A minibinder for a bacterial SDR family oxidoreductase

The target is a bacterial NAD(P)-dependent oxidoreductase of the SDR family, possibly a single domain of it.

Target sequence: MTDFQGRTILVTGGSGGIGGATVRHLRAVNADVIAAGRSREALDAIAKETGCRTVVFDLASEEEIRTALQDVDLWGVVNCGGFGGE

Starting binder sequence: SPPIPLVPFIKIAPDDPSKLEVIVIDIKTGERSDFIAENLSDDPNEVKVEITFKGKEYVIRGRRVDDGIEVEDLSLKKDGTKVPGPSVWAKNN

Folding the sequences together gives this model.
């Protein structure tokens, strides 16, 4: 079994049902999770529960997320909310 | 019965660059399994692996994207039924 400690994973759609479940499970295996979504309230709730970081985007542009995270060394990306792979 | 929704990561195996490490997480339960698998695709830019998880056989397909592997498709082996779940990219080591 591989511990995800030290691995930064972006979860888009992280405030939704599938996204929230994904964040929860990745945090349980010590991944450094950044949850991205449109709802500040929903993201705050999952961050309070799991300790993940959050990025709110209120535009439909993947470019805004990409720019905000350009200096982050991502190990993986999980797209739960319909964003294509980058 | 419907297929189990999974989060599937695929990367080059750490001890054998001719093989793939496959990590799947059951979205409902958080249950995780790790596999070392052969790439069944003849296309150098594609990956295709087969795994058994919780008594069901799955086919996972992806492609090499930047410095990682993007999973594009997950289906049941027996009949090709598409398995719902997120798209997933993982960086090679």
């Amino acid at each position: 079994m591989t511990d995800f400690q030290g691995r930064t994973i972006l979860v888009t759609g992280g405030s939704g049902g599938i996204g929230g479940a994904t964040v929860r499970h990745l945090r349980a295996v010590n991944a450094d999770v950044i949850a991205a979504g449109r709802s500040r309230e929903a993201l705050d709730a999952i961050a309070k529960e799991t300790g993940c970081r959050t990025v709110v985007f209120d535009l439909a542009s993947e470019e805004e997320i990409r720019t905000a995270l350009q200096d982050v060394d991502l190990w993986g990306v999980v797209n739960c909310g319909g964003f294509g792979g980058e | 019965s419907p297929p189990i929704p999974l989060v599937p990561f695929i990367k080059i195996a750490p001890d054998d660059p001719s093989k793939l490490e496959v990590i799947v997480i059951d979205i409902k339960t958080g249950e995780r399994s790790d596999f070392i698998a052969e790439n069944l695709s003849d296309d150098p830019n594609e990956v295709k692996v087969e795994i058994t998880f919780k008594g069901k056989e799955y086919v996972i397909r992806g492609r090499r994207v930047d410095d990682g592997i993007e999973v594009e498709d997950l289906s049941l082996k027996k009949d090709g039924t598409k398995v719902p779940g997120p798209s997933v990219w993982a960086k090679n080591n």

All structures here are predicted, and every binding outcome is computed from them rather than measured.

The first step is V88F, on the binder's last strand, where Val88 rests against target Val78. Under this edit, predicted binding is worse than for the starting design, which remains the reference, the best design so far. Phe88 reaches target Val77 as well as Val78, and binder Glu21 and Ile23 pick up target Thr2. However, binder Lys11 leaves target Trp75, and binder Ser87 loses its side-chain hydrogen bond to target Asn79. The ring may fit only by shifting the interface.

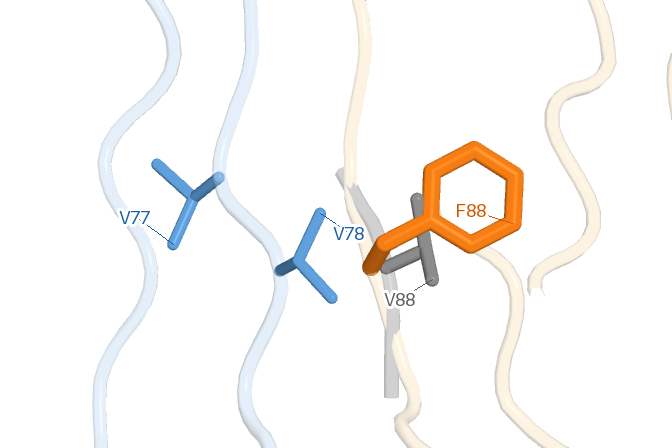
V88F beside target Val77 and Val78, with the old side chain gray, the new one orange and target residues blue. Dashes in these pictures mark polar contacts in a single prediction; the discussion ignores those that don't recur across predictions.

I27L alters a binder loop residue that touches target Ile18 and hydrogen bonds through its backbone to target His25, both helical residues. The predicted outcome is no real change in binding, and the edit is not kept. Leu27 retains the hydrogen bond and trades Ile18 for target Thr22, apparently an even exchange.

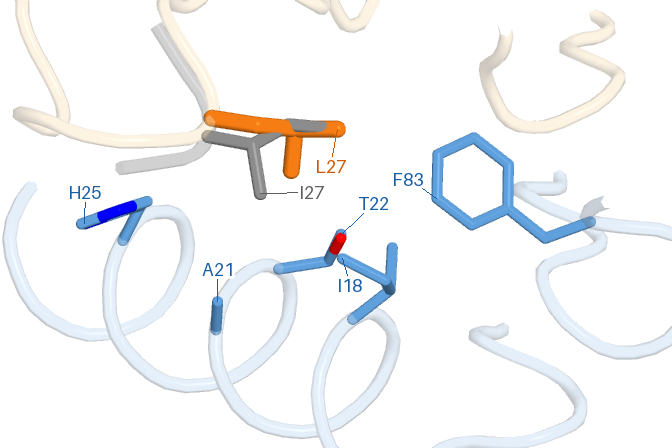
I27L with target Ile18, Ala21, Thr22, His25 and Phe83.

K28Y replaces the next loop residue, which only grazes target His25. The variant is expected to bind on par with the reference, so Lys28 stays. Tyrosine merely brushes target Ile18 and His25, probably burying too little of its ring to matter.

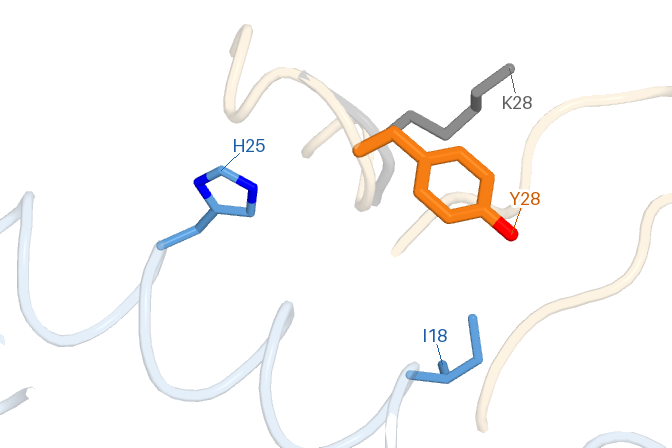
K28Y with target Ile18 and His25.

I25L falls on the binder's second strand, where Ile25 is in faint contact with target His25 and Leu26. Modelled binding is essentially unaffected, and the reference stands. Leu25 sits closer against both residues, and binder Pro5 meets target Phe83. Meanwhile binder Ile27 moves from target Ile18 to Ala21, and binder Gly30 and Ser87 each give up a hydrogen bond. The gains and losses may cancel.

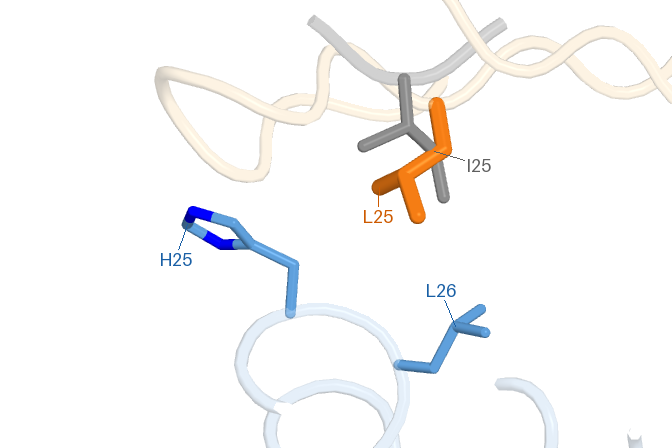
I25L with target His25 and Leu26.

S87K returns to the last strand, where binder Ser87 bonds to target Asn79 through both backbone and side chain. The computed result is no appreciable change in binding, and serine is retained. Lys87 preserves only the bond between backbones, which suggests that strand pairing matters more here than the hydroxyl.

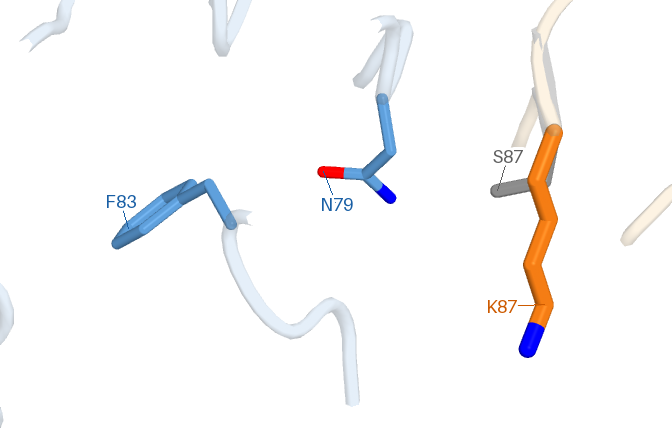
S87K with target Asn79 and Phe83.

A90E lies farther along that strand, where binder Ala90 lightly touches target Trp75 and Gly76. The variant is expected to bind far more weakly than the reference and is discarded. It cannot be placed reliably on the target, so its contacts are unknown. A plausible reason is that a site suited to a methyl group offers a carboxylate neither room nor water.

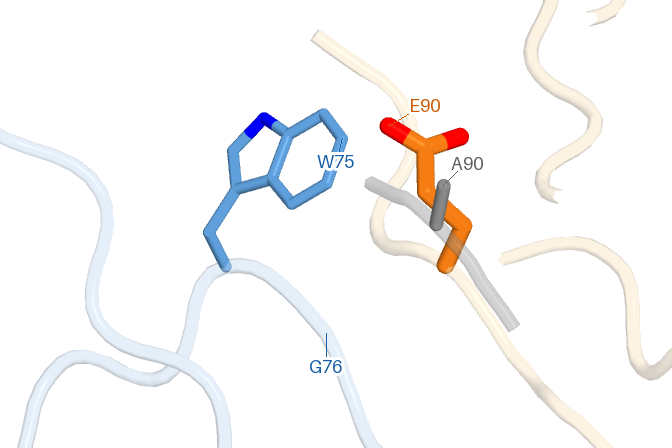
The site of A90E, with target Trp75 and Gly76.

V88I adds one carbon to the binder valine lying against target Val78. With this edit, predicted binding is worse, and valine stays. Ile88 still meets Val78, while the side-chain bond from binder Ser87 to target Asn79 disappears. That loss explains little, since S87K tolerates it. Together with V88F, the result points instead to limited room.

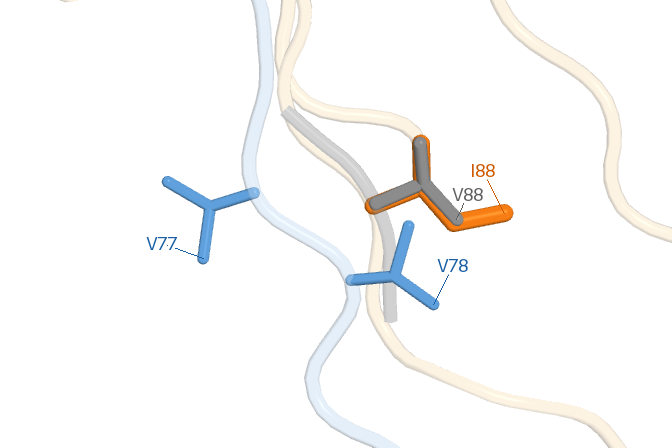
V88I with target Val77 and Val78.

K91Y changes a residue near the end of the same strand. Binder Lys91 forms a salt bridge with target Asp73, leans on target Trp75 and pairs with its backbone. The outcome is a predicted loss of binding, and the edit is dropped. Tyr91 keeps the backbone bond and spreads across target Leu74 through Val77, and binder Arg32 gains target Met1. The salt bridge is gone, as are binder Trp89's contact with target Gly76 and binder Ser87's side-chain bond. Broader packing seems a poor substitute for a flexible, positively charged side chain.

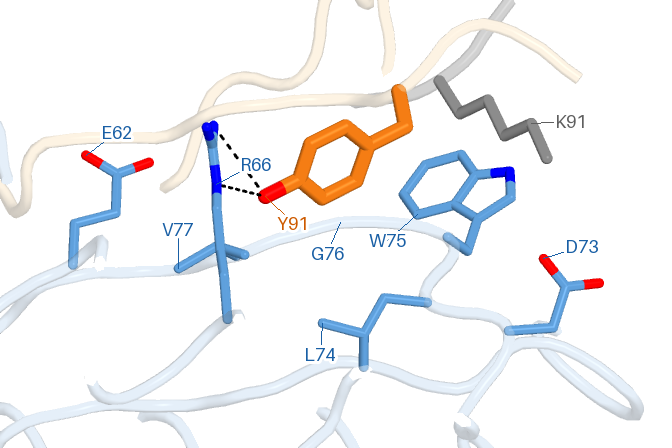
K91Y with target Asp73, Leu74, Trp75, Gly76 and Val77, along with Glu62 and Arg66.

V88Y puts a phenol ring in place of the binder valine next to target Val78. This variant is predicted to bind more weakly than the reference, and it is set aside. Tyr88 holds on to Val78, and binder Pro86, Trp89 and Asn93 add contacts with target Asn79, Trp75 and Arg7, respectively. These additions do not explain the decline. All three replacements are larger than valine, so bulk is the likeliest common cause.

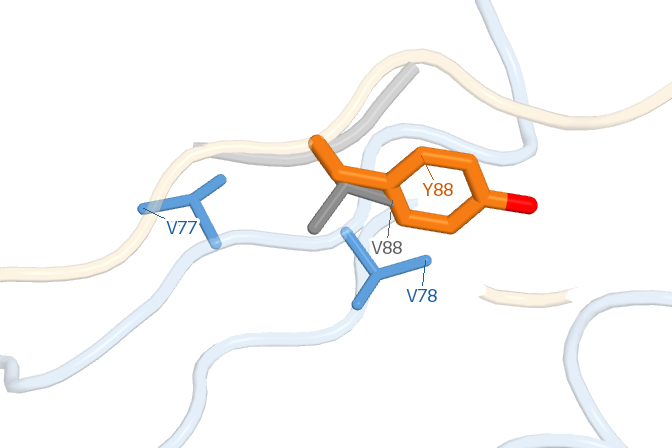
V88Y with target Val77 and Val78.

P86A affects the loop entering the last strand, where binder Pro86 nestles against target Val78 and Cys80. The predicted outcome is a large loss of binding, so proline remains. No dependable bound arrangement emerges for the variant. The proline ring probably supplies both a nonpolar contact and a backbone restraint that lines up the strand for pairing.

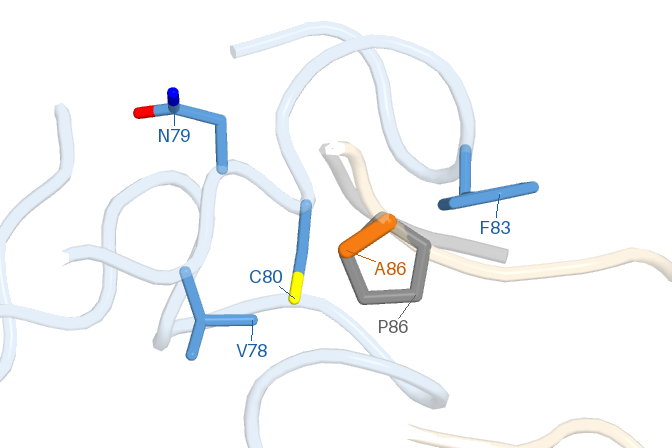
The site of P86A, with target Val78, Asn79, Cys80 and Phe83.

G30P is on the binder's third strand, where the backbone of Gly30 hydrogen bonds to target His25. Under G30P, computed binding is about the same, and the reference is unchanged. Pro30 skims target His25, Ala28 and Val29, while binder Thr29 takes over the bond to His25. Other contacts shift too: binder Ile25 gains target Phe4, binder Arg32 trades its hydrogen bond to target Thr2 for contact with Asp3, and binder Val88 leaves target Val78. The interface appears able to absorb this rearrangement.

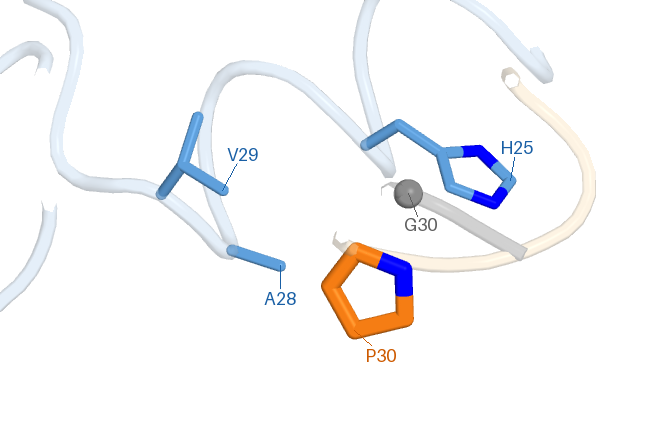
G30P with target His25, Ala28 and Val29, the old binder superimposed on the new pose.

F9L is on the binder's first strand, where Phe9 spans target Ile9, Trp75 and Val78. Weaker binding than the reference is expected, and the edit is not taken. Of those partners, Leu9 retains only Trp75. Binder Ile27 also slips from target Ile18 to Ala21, and binder Ser87 loses its side-chain bond. Leucine likely lacks the reach to fill this hydrophobic patch.

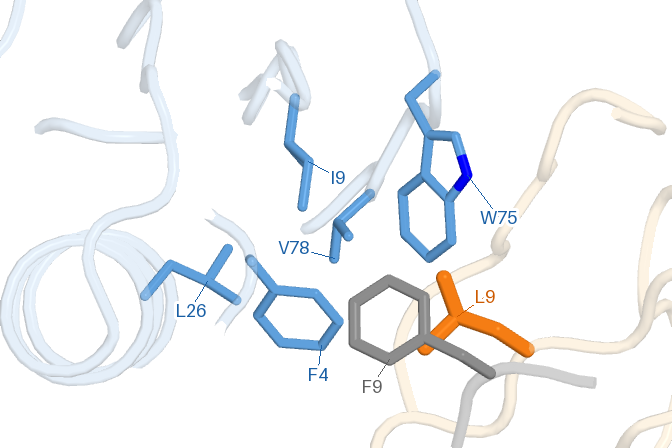
F9L with target Phe4, Ile9, Leu26, Trp75 and Val78.

W89Y exchanges aromatic residues on the last strand, where binder Trp89 covers target Gly76 and Val77 and pairs with the Val77 backbone. Under this edit, predicted binding is better, and the variant becomes the reference. Tyr89 keeps the backbone bond but gives up the packing. Elsewhere, binder Lys11 now touches and hydrogen bonds to target Thr2, though it also nears the like charge of target Arg7. The smaller ring may let the binder settle more favorably against the target's N-terminal segment.

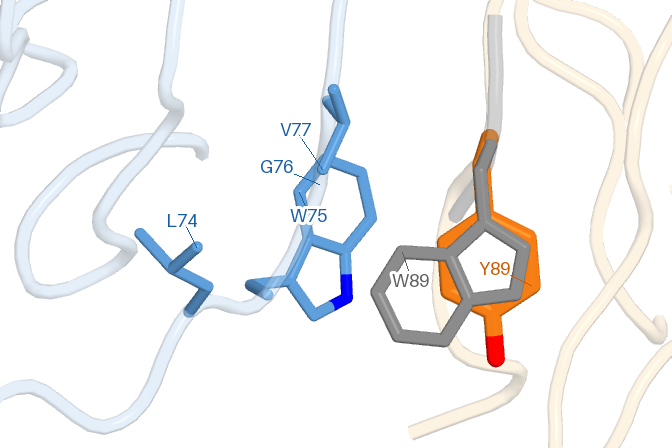
W89Y with target Leu74, Trp75, Gly76 and Val77.

E21M is on the binder's second strand. In the new reference, Glu21 touches target Met1 and hydrogen bonds to the backbone and side chain of target Thr2. The modelled outcome is no real change in binding, and glutamate stays. Met21 only brushes target Asp3, and binder Asp34 loses target Met1. The lost contacts may be worth little because a chain terminus tends to be mobile and well hydrated.

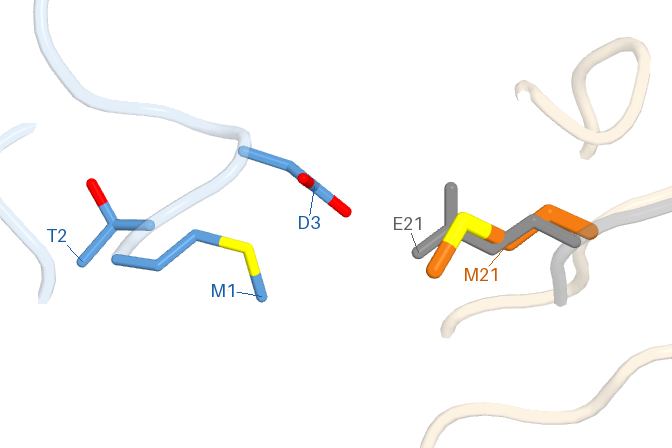
E21M with target Met1, Thr2 and Asp3.

I23Q, on the same strand, replaces an isoleucine lying against target Thr2 and Phe4. The variant is expected to bind more weakly than the reference and is not carried forward. Gln23 makes only glancing contact with target Thr2, Phe4 and Arg7, and binder Lys11 loses its hold on target Thr2 and Trp75. A polar amide is probably a poor partner for the Phe4 ring, and neighboring contacts may loosen as a result.

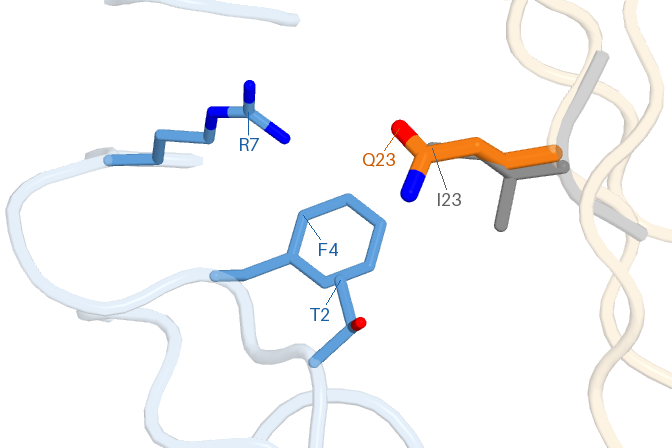
I23Q with target Thr2, Phe4 and Arg7.

E46I is on the binder's fourth strand, where Glu46 has no persistent contact with the target. Under E46I, predicted binding is better, and this variant becomes the reference. Ile46 makes no lasting contact either, so contacts do not explain the gain. Isoleucine favors strands and might steady the binder's fold, or removing a negative charge might help indirectly.

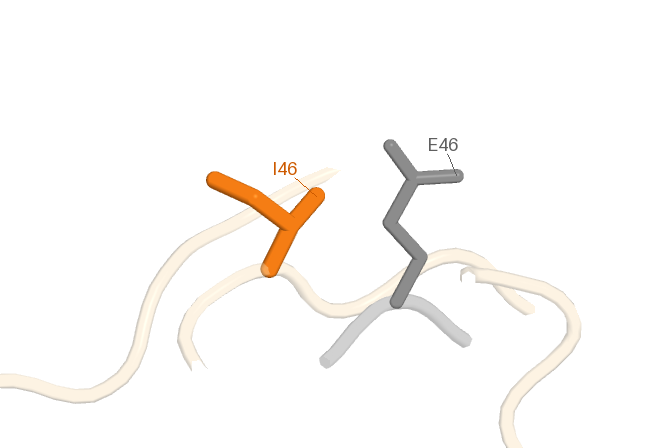
E46I, with no target residue near enough to be drawn.

The best design overall carries W89Y and E46I. Its interface is modelled with confidence, and it is predicted to bind far better than the starting design.

Final binder sequence: SPPIPLVPFIKIAPDDPSKLEVIVIDIKTGERSDFIAENLSDDPNIVKVEITFKGKEYVIRGRRVDDGIEVEDLSLKKDGTKVPGPSVYAKNN

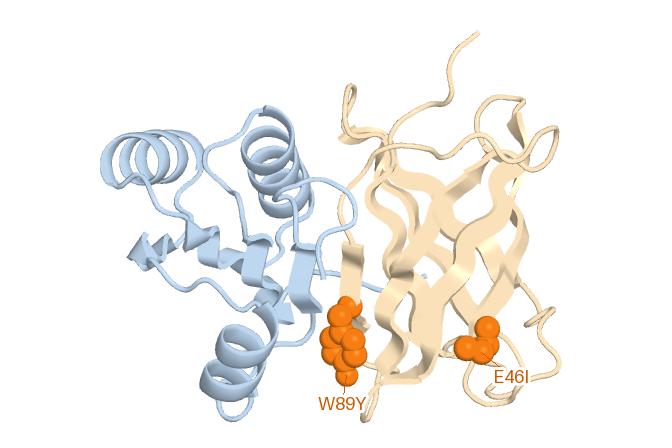
The final complex, with the target pale blue, the binder pale orange and the side chains changed by W89Y and E46I as orange spheres.

The predictions favor a binder whose residues 87, 89 and 91 pair by their backbones with target Asn79, Val77 and Trp75. Along this stretch of the binder they favor proline at 86, compact valine at 88, tyrosine over tryptophan at 89, small alanine at 90 and lysine over tyrosine at 91. Beside it, binder Phe9 supplies an aromatic ring for the patch around target Ile9, Trp75 and Val78, and binder Ile23 gives target Phe4 a nonpolar partner. Away from the interface, isoleucine is preferred to glutamate at binder position 46, while positions 21, 25, 27, 28, 30 and 87 each tolerate the one substitution tried without benefit. The binder edits to avoid are extra bulk at 88, a smaller side chain at 9, a polar one at 23 and, above all, glutamate at 90 or the loss of proline at 86.